Interviewer: We start with an antibody Fv against S-adenosylmethionine decarboxylase from a viral metagenome, numbered sequentially along each chain.

The target is: MSVGKHIILDLYDVNNEILQSINTSTLYIFNDFIDHILKTANIHLLSKNIHFFDFNHENKKIDGAFTALYLLSESHLSIHTWPEKRYIAIDIFTCGNCNVEYIAQRFIDYFEPKNKKLTLLERGKYPK

The starting design is: VH: DVQLQESGPSLVKPSQTLSLTCSVTGDSVTSGVWSWIRKFPGNRLEYMGYVNQSGSTQYNPSLKSRISITRDTSKNQYYLDLNSVTTEDTATYYCANQAFNYWGQGTLVTVSA VL: DIVLTQSPATLSVTPGNSVSLSCRASQSVYIFVHWYQQKSHESPRLLIKAADILASGIPSRFSGSGSGTDFTLSINSVETEDFGMYFCQQVLRGNPTFGGGTKLEIK

Predicted complex (target, then binder):
Amino acid sequence: MSVGKHIILDLYDVNNEILQSINTSTLYIFNDFIDHILKTANIHLLSKNIHFFDFNHENKKIDGAFTALYLLSESHLSIHTWPEKRYIAIDIFTCGNCNVEYIAQRFIDYFEPKNKKLTLLERGKYPK
Amino acid sequence: DVQLQESGPSLVKPSQTLSLTCSVTGDSVTSGVWSWIRKFPGNRLEYMGYVNQSGSTQYNPSLKSRISITRDTSKNQYYLDLNSVTTEDTATYYCANQAFNYWGQGTLVTVSA
Amino acid sequence: DIVLTQSPATLSVTPGNSVSLSCRASQSVYIFVHWYQQKSHESPRLLIKAADILASGIPSRFSGSGSGTDFTLSINSVETEDFGMYFCQQVLRGNPTFGGGTKLEIK
């Protein structure tokens, strides 16, 4: 019996108009998206922490560069973005009965990547 | 709780500048994103623009040559200036936060000779 | 700009009956449609955000659905305080835009 499912989701060539629209001035839109997908998947958010980076390593202003962690009842969601690479890394770990594939698809729909890599892992299954 | 209240003249002559104030209580004008919206006769709503936490602005492109949104952090207020008004700018003007869950009561501004 | 088309323009209903209001976008706005109620001489009131999330303090007889270009606000068992104007708004693409509104009135 597995305890949960873990999706490692890499999004490539994302829509940078959408990604770069996520900043401290417009965060409510992204928060509504997260609230929507968690409510639809019947997953309870306990807390979140989001950090925005204002400048890249060349001291140029950059929008849409952030890291976020979401503490869920028995799991987590993490998001890391690189708008300069048009790339997003997402970890989705939920209980075994939760529809993690649904959550992954919602991120794909939102960010409109031209290519993606999805790895599904079972967690907590007793090894042989 | 956040509260917003518009103030300013109810009548402005054509070619003048329409100037409105939004007073914010229950939050700091520097910690949020603050918007102006207007409603024309006939129930058409138009988003006008915002000022963000750093004082940067973004405007509706249709208004970009005429609009200015500013703030005064010591008074906890933000402002709308709309230049060169015509009768087509007659509307009820609302201040609101960016998430649109807090609105002022609205103030009718009539542009008439 | 994204054009939002609301229909019907006017909807007459007897209190206690249920209604649905339509909002259609000129291009996909994914889930990012909000719904507002505006009664006479009042400011707009946020009802629904992100297509189907009930805003704080809004009665459960209100609900929303849709994604892409086609969105619906539903009111189950309309009450007398529900009469007024209803607007949809998109917030995903470019400058936020509003629909032209649906007037809900007593039959």

How does it sit?

Designer: Light-chain loops cover target helix residues I29, D32, F33, H36 and Y110, while heavy-chain loops meet S25 and Y28. Light-chain K49 and R93 form salt bridges with target D32 and E112. Every structure and binding outcome here is computed from models, not measured.

Interviewer: The first step is light-chain I53M, where isoleucine rests against target H36. What happens?

Designer: Predicted affinity rises, making this the incumbent. Methionine touches the same histidine, and its flexible, unbranched chain may fit it better.

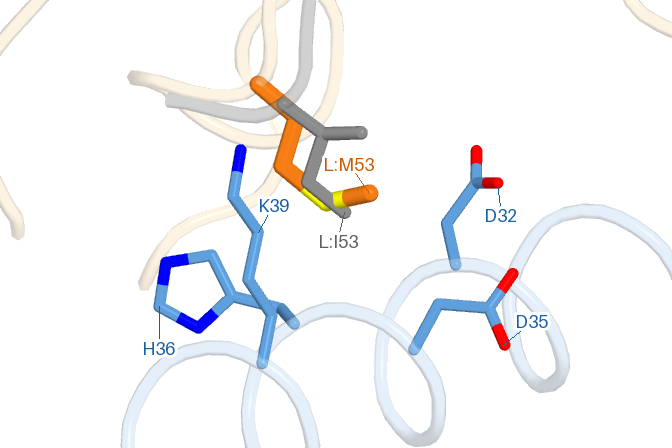
Light-chain I53M near target D32, D35, H36 and K39, with the old side chain gray, the new orange and target residues blue. Here and below, any dashes link polar atoms that lie close in one sampled model; the text goes by what most predictions agree on, which may be fewer bonds.

Interviewer: And heavy-chain A99P, where alanine meets target Y28?

Designer: The prediction hardly moves, so the incumbent stays. Proline keeps that contact, while heavy-chain Q98 loses a hydrogen bond to the target's S25 backbone.

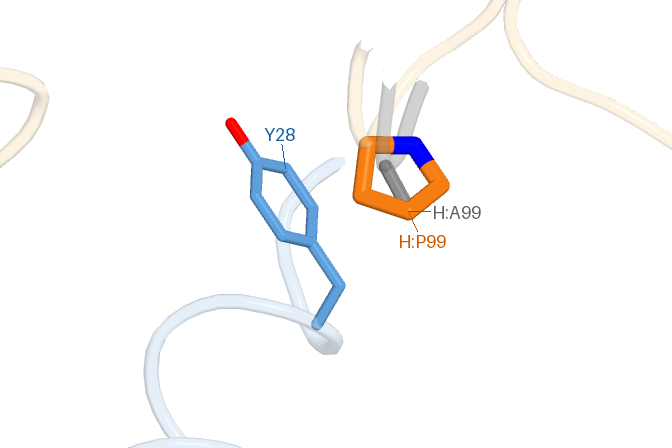
Heavy-chain A99P beside target Y28.

Interviewer: Next come heavy-chain V33T and Q53T with light-chain D52N. The valine contacts target S25, the glutamine grazes T24 and S25, and the aspartate hydrogen-bonds to H36.

Designer: That is predicted to impair binding severely, and we keep the incumbent. No reliable pose emerges, so contacts cannot tell us which edit matters.

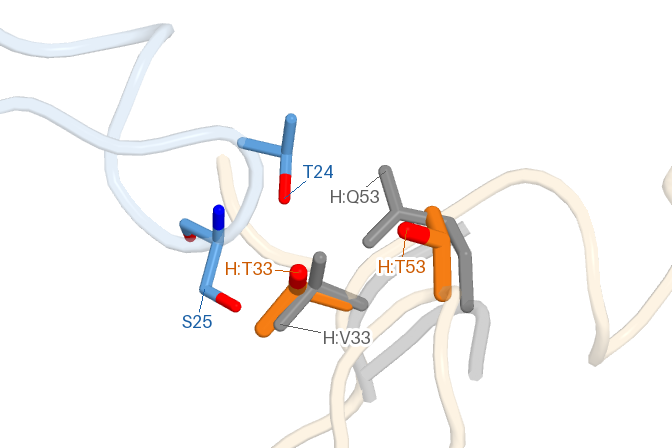
Heavy-chain V33T and Q53T near target T24 and S25, laid onto the earlier pose.

Interviewer: What about light-chain F32I and V91L? Phenylalanine lies against target I29, F33 and Y110, and valine against I29.

Designer: Predicted affinity is about level, so neither is kept. Isoleucine retains only Y110, but leucine reaches Y28 as well as I29, and light-chain L92 picks up target I18. Gains and losses may cancel.

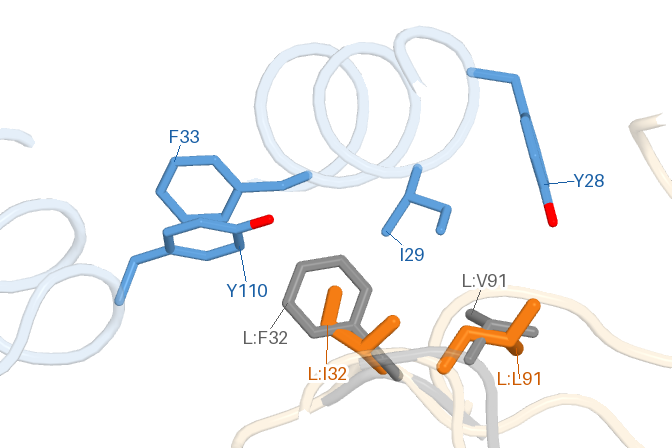
Light-chain F32I and V91L among target Y28, I29, F33 and Y110.

Interviewer: Now heavy-chain A99P and light-chain V91L return, joined by light-chain Y30F. That tyrosine touches target F33, D109 and Y110 and hydrogen-bonds to R106.

Designer: The trio comes out ahead in the prediction and becomes the incumbent. Phenylalanine trades the hydrogen bond for packing against R106 and keeps the other contacts. Proline and leucine stay on Y28 and I29, and light-chain L92 gains target I18. Better nonpolar packing is plausible, though no single edit can claim the credit.

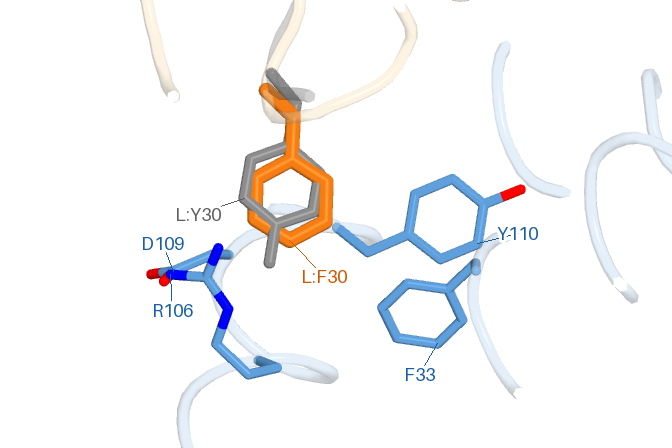
Light-chain Y30F against target F33, R106, D109 and Y110.

Interviewer: How do light-chain R93K and G94P fare? Arginine pairs with target E112, and glycine just brushes E17.

Designer: Predicted affinity falls, and both are dropped. Lysine pairs with E17 instead, proline makes no lasting contact, and light-chain L92 loses target Y110. Proline's restricted backbone may reshape the loop.

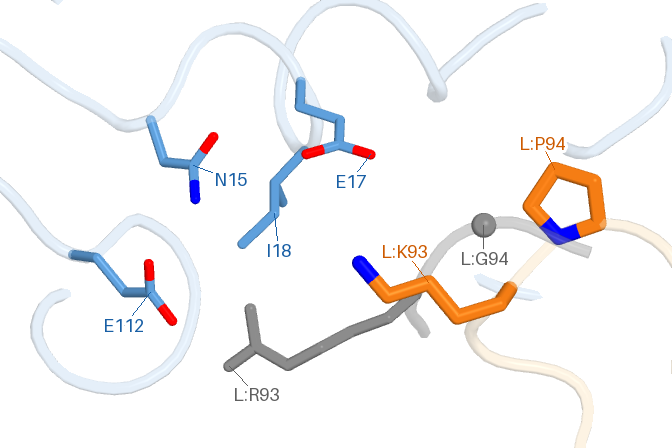
Light-chain R93K and G94P near target N15, E17, I18 and E112.

Interviewer: Then light-chain I31L and A50L. Both old residues touch target H36, and the isoleucine also meets F33.

Designer: Together they are predicted to improve binding, giving a new incumbent. Light-chain L31 only skims target H36 and R106, while L50 spans D32, F33 and H36. The larger side chain probably fills space along that helix, although the edits aren't separated.

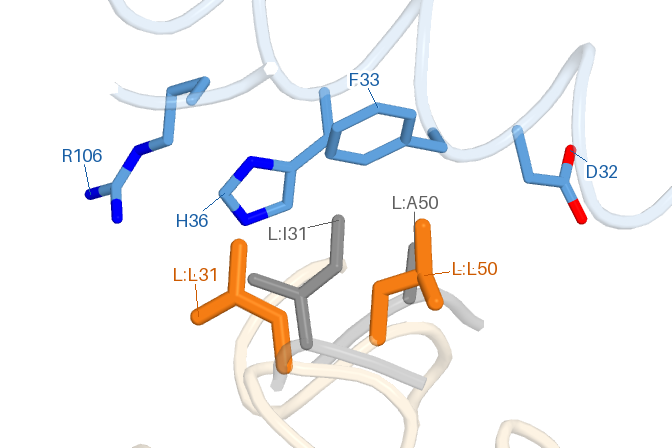
Light-chain I31L and A50L near target D32, F33, H36 and R106.

Interviewer: This step combines heavy-chain Y50E, at the target S25 contact, with light-chain F30G and L50S, whose old side chains both reach target F33 and its neighbours.

Designer: It comes out far behind in the prediction and is discarded. There is no trustworthy pose, but removing three large packing groups probably leaves too little complementary surface.

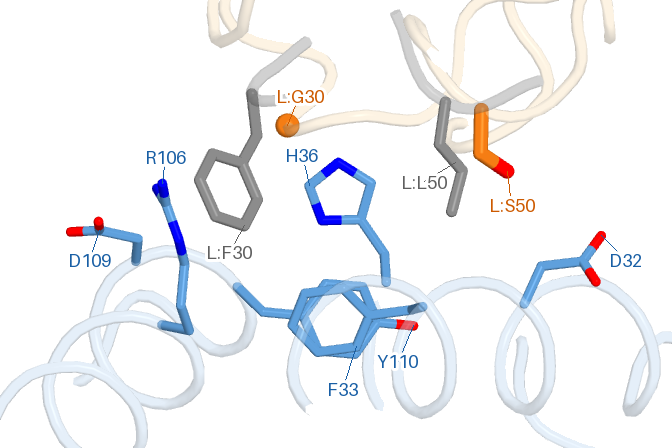
Light-chain F30G and L50S near target D32, F33, H36, R106, D109 and Y110, laid onto the earlier pose.

Interviewer: What does heavy-chain Y50F do at that S25 contact?

Designer: Predicted binding is essentially unchanged, and the incumbent stands. The ring still lies against S25, suggesting the hydroxyl adds little.

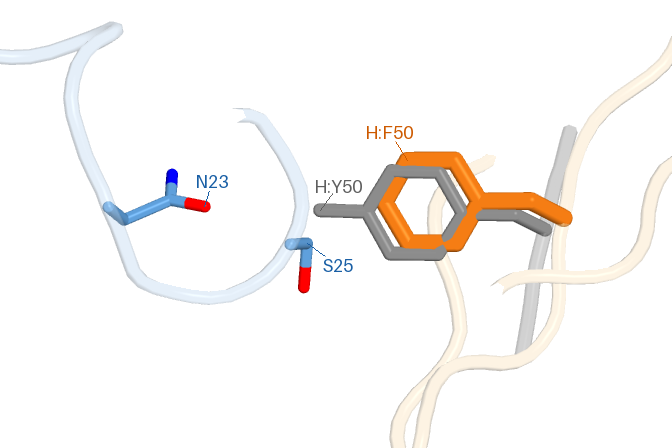
Heavy-chain Y50F beside target N23 and S25.

Interviewer: And light-chain L92E with R93K? Leucine contacts target I18 and Y110, and arginine pairs with E112.

Designer: Predicted affinity falls sharply, so we keep neither. Lysine preserves the salt bridge, but glutamate gives up the packing and sits near the negative E112. Repulsion and lost hydrophobic contact are likely causes, though lysine may contribute.

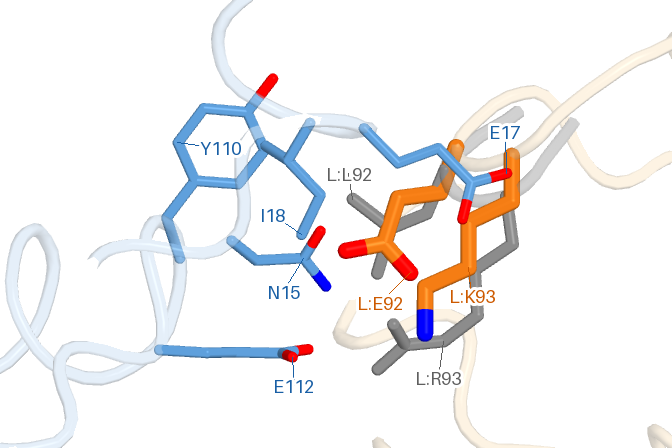
Light-chain L92E and R93K near target N15, E17, I18, Y110 and E112.

Interviewer: Next are light-chain D52H and L91N. Aspartate touches and hydrogen-bonds to target H36, while leucine rests on I29.

Designer: The pair is predicted to impair binding greatly and is set aside. Both still touch their partners, but the H36 hydrogen bond disappears, and light-chain L50 loses H36 too. Placing a polar amide against hydrophobic I29 may add to the cost.

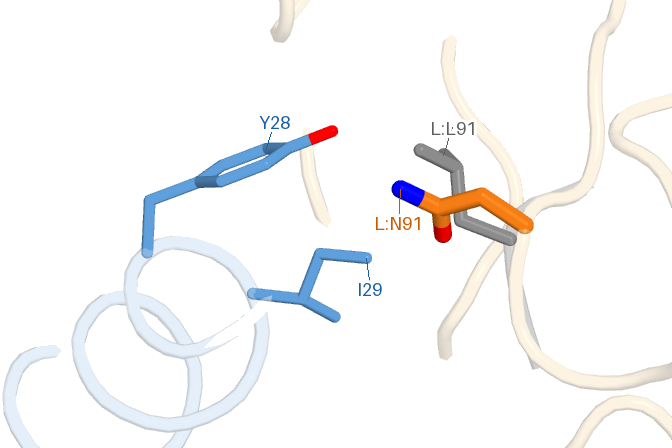
Light-chain L91N beside target Y28 and I29.

Interviewer: What if we revert two positions with light-chain F30Y and L50A? Phenylalanine covers target F33, R106, D109 and Y110, and leucine covers D32, F33 and H36.

Designer: The incumbent holds, with this variant far behind in the prediction. Tyrosine regains its R106 hydrogen bond, but alanine scarcely reaches D32 and H36. Packing seems to be worth more here than that bond.

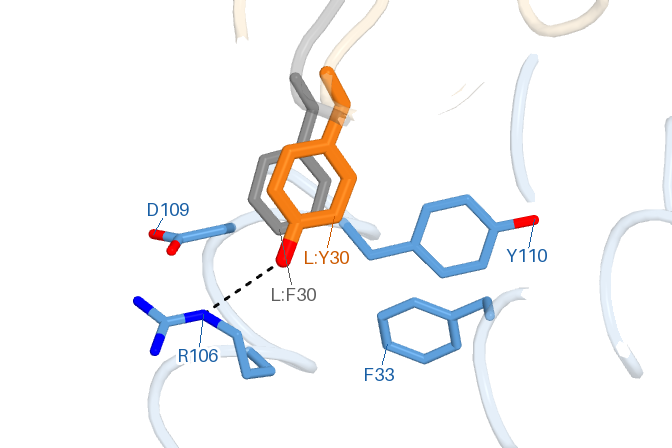
Light-chain F30Y against target F33, R106, D109 and Y110.

Interviewer: Now heavy-chain N52R and P99G accompany light-chain F30H. Asparagine hydrogen-bonds to target S25, proline meets Y28, and phenylalanine has those same contacts around F33.

Designer: Predicted affinity falls, and none carries forward. The pose shifts, with histidine hydrogen-bonding to target N15, E17 and E112. Arginine keeps the S25 bond, glycine nearly leaves Y28, and light-chain F32 loses target F33. The new polar contacts apparently don't repay the lost packing.

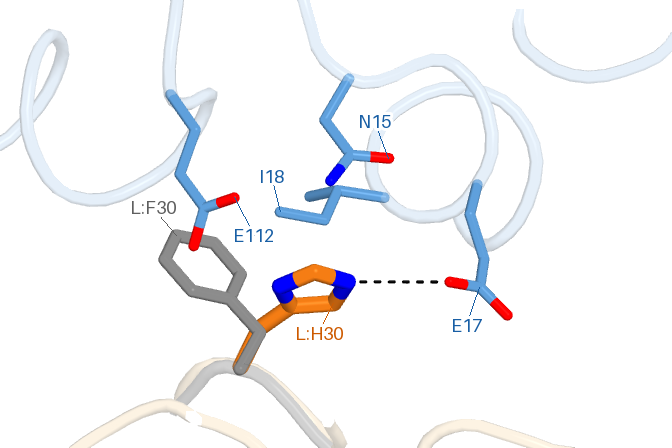
Light-chain F30H near target N15, E17, I18 and E112, with the old binder laid onto the new pose.

Interviewer: What about light-chain F32A alone, replacing the ring against target I29, F33 and Y110?

Designer: Predicted affinity falls steeply, so phenylalanine stays. Alanine makes no stable contact, and light-chain F30 loses target R106. This hydrophobic patch appears to need bulk.

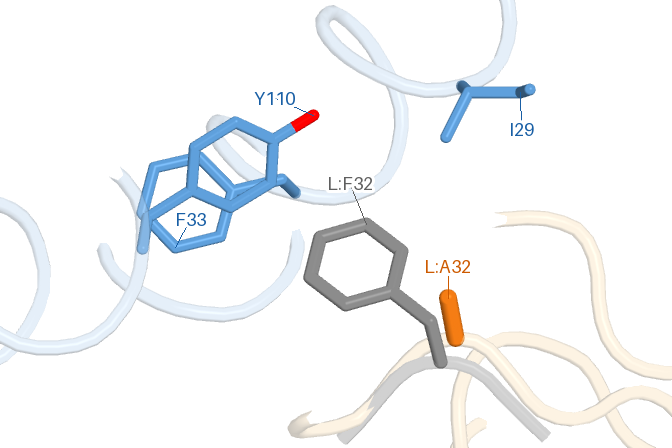
Light-chain F32A facing target I29, F33 and Y110.

Interviewer: And light-chain F32S, at the same patch?

Designer: It too is predicted to impair binding heavily, leaving the incumbent in place. Serine has no consistent contact, and a new salt bridge from light-chain R93 to target E17 doesn't compensate. Small size probably explains both results, since isoleucine was tolerated here alongside V91L.

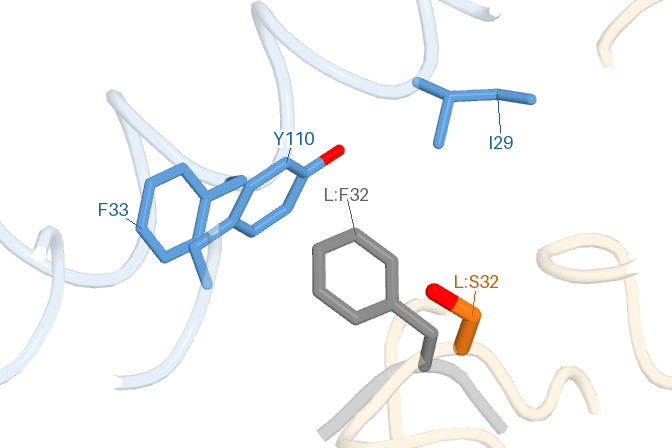
Light-chain F32S facing target I29, F33 and Y110.

Interviewer: Which design is best overall?

Designer: The one with heavy-chain A99P and light-chain Y30F, I31L, A50L, I53M and V91L. Its predicted binding is far better than at the start, and its interface is confidently modelled.

Its sequence is: VH: DVQLQESGPSLVKPSQTLSLTCSVTGDSVTSGVWSWIRKFPGNRLEYMGYVNQSGSTQYNPSLKSRISITRDTSKNQYYLDLNSVTTEDTATYYCANQPFNYWGQGTLVTVSA VL: DIVLTQSPATLSVTPGNSVSLSCRASQSVFLFVHWYQQKSHESPRLLIKLADMLASGIPSRFSGSGSGTDFTLSINSVETEDFGMYFCQQLLRGNPTFGGGTKLEIK

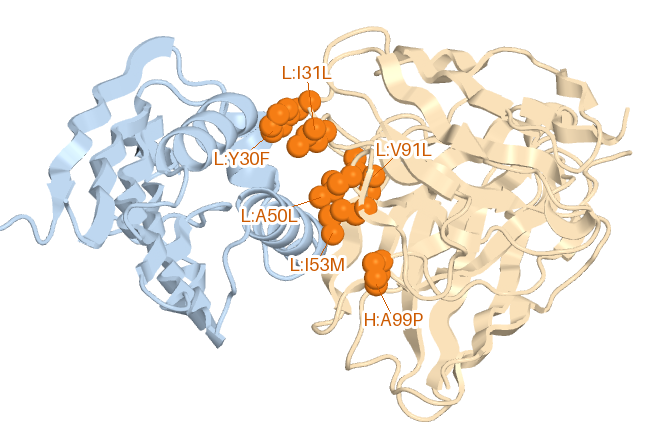
The final complex, with the target pale blue, the binder pale orange and changed side chains as orange spheres.

Interviewer: So what does this target want?

Designer: The predictions favor bulky nonpolar light-chain residues over target I29, F33 and Y110: phenylalanine at 30 and 32, and leucine at 91 and 92. Around target H36 they favor light-chain L50 and M53, with D52 supplying a hydrogen bond, while K49 and R93 pair with target D32 and E112. On the heavy-chain side, V33, N52 and either tyrosine or phenylalanine at 50 meet target S25, and Q98 and P99 cover Y28.

Shrinking light-chain F32 is the clearest thing to avoid. The combined edits also argue against shrinking light-chain L50, making the other packing positions polar, or placing a negative charge near target E112.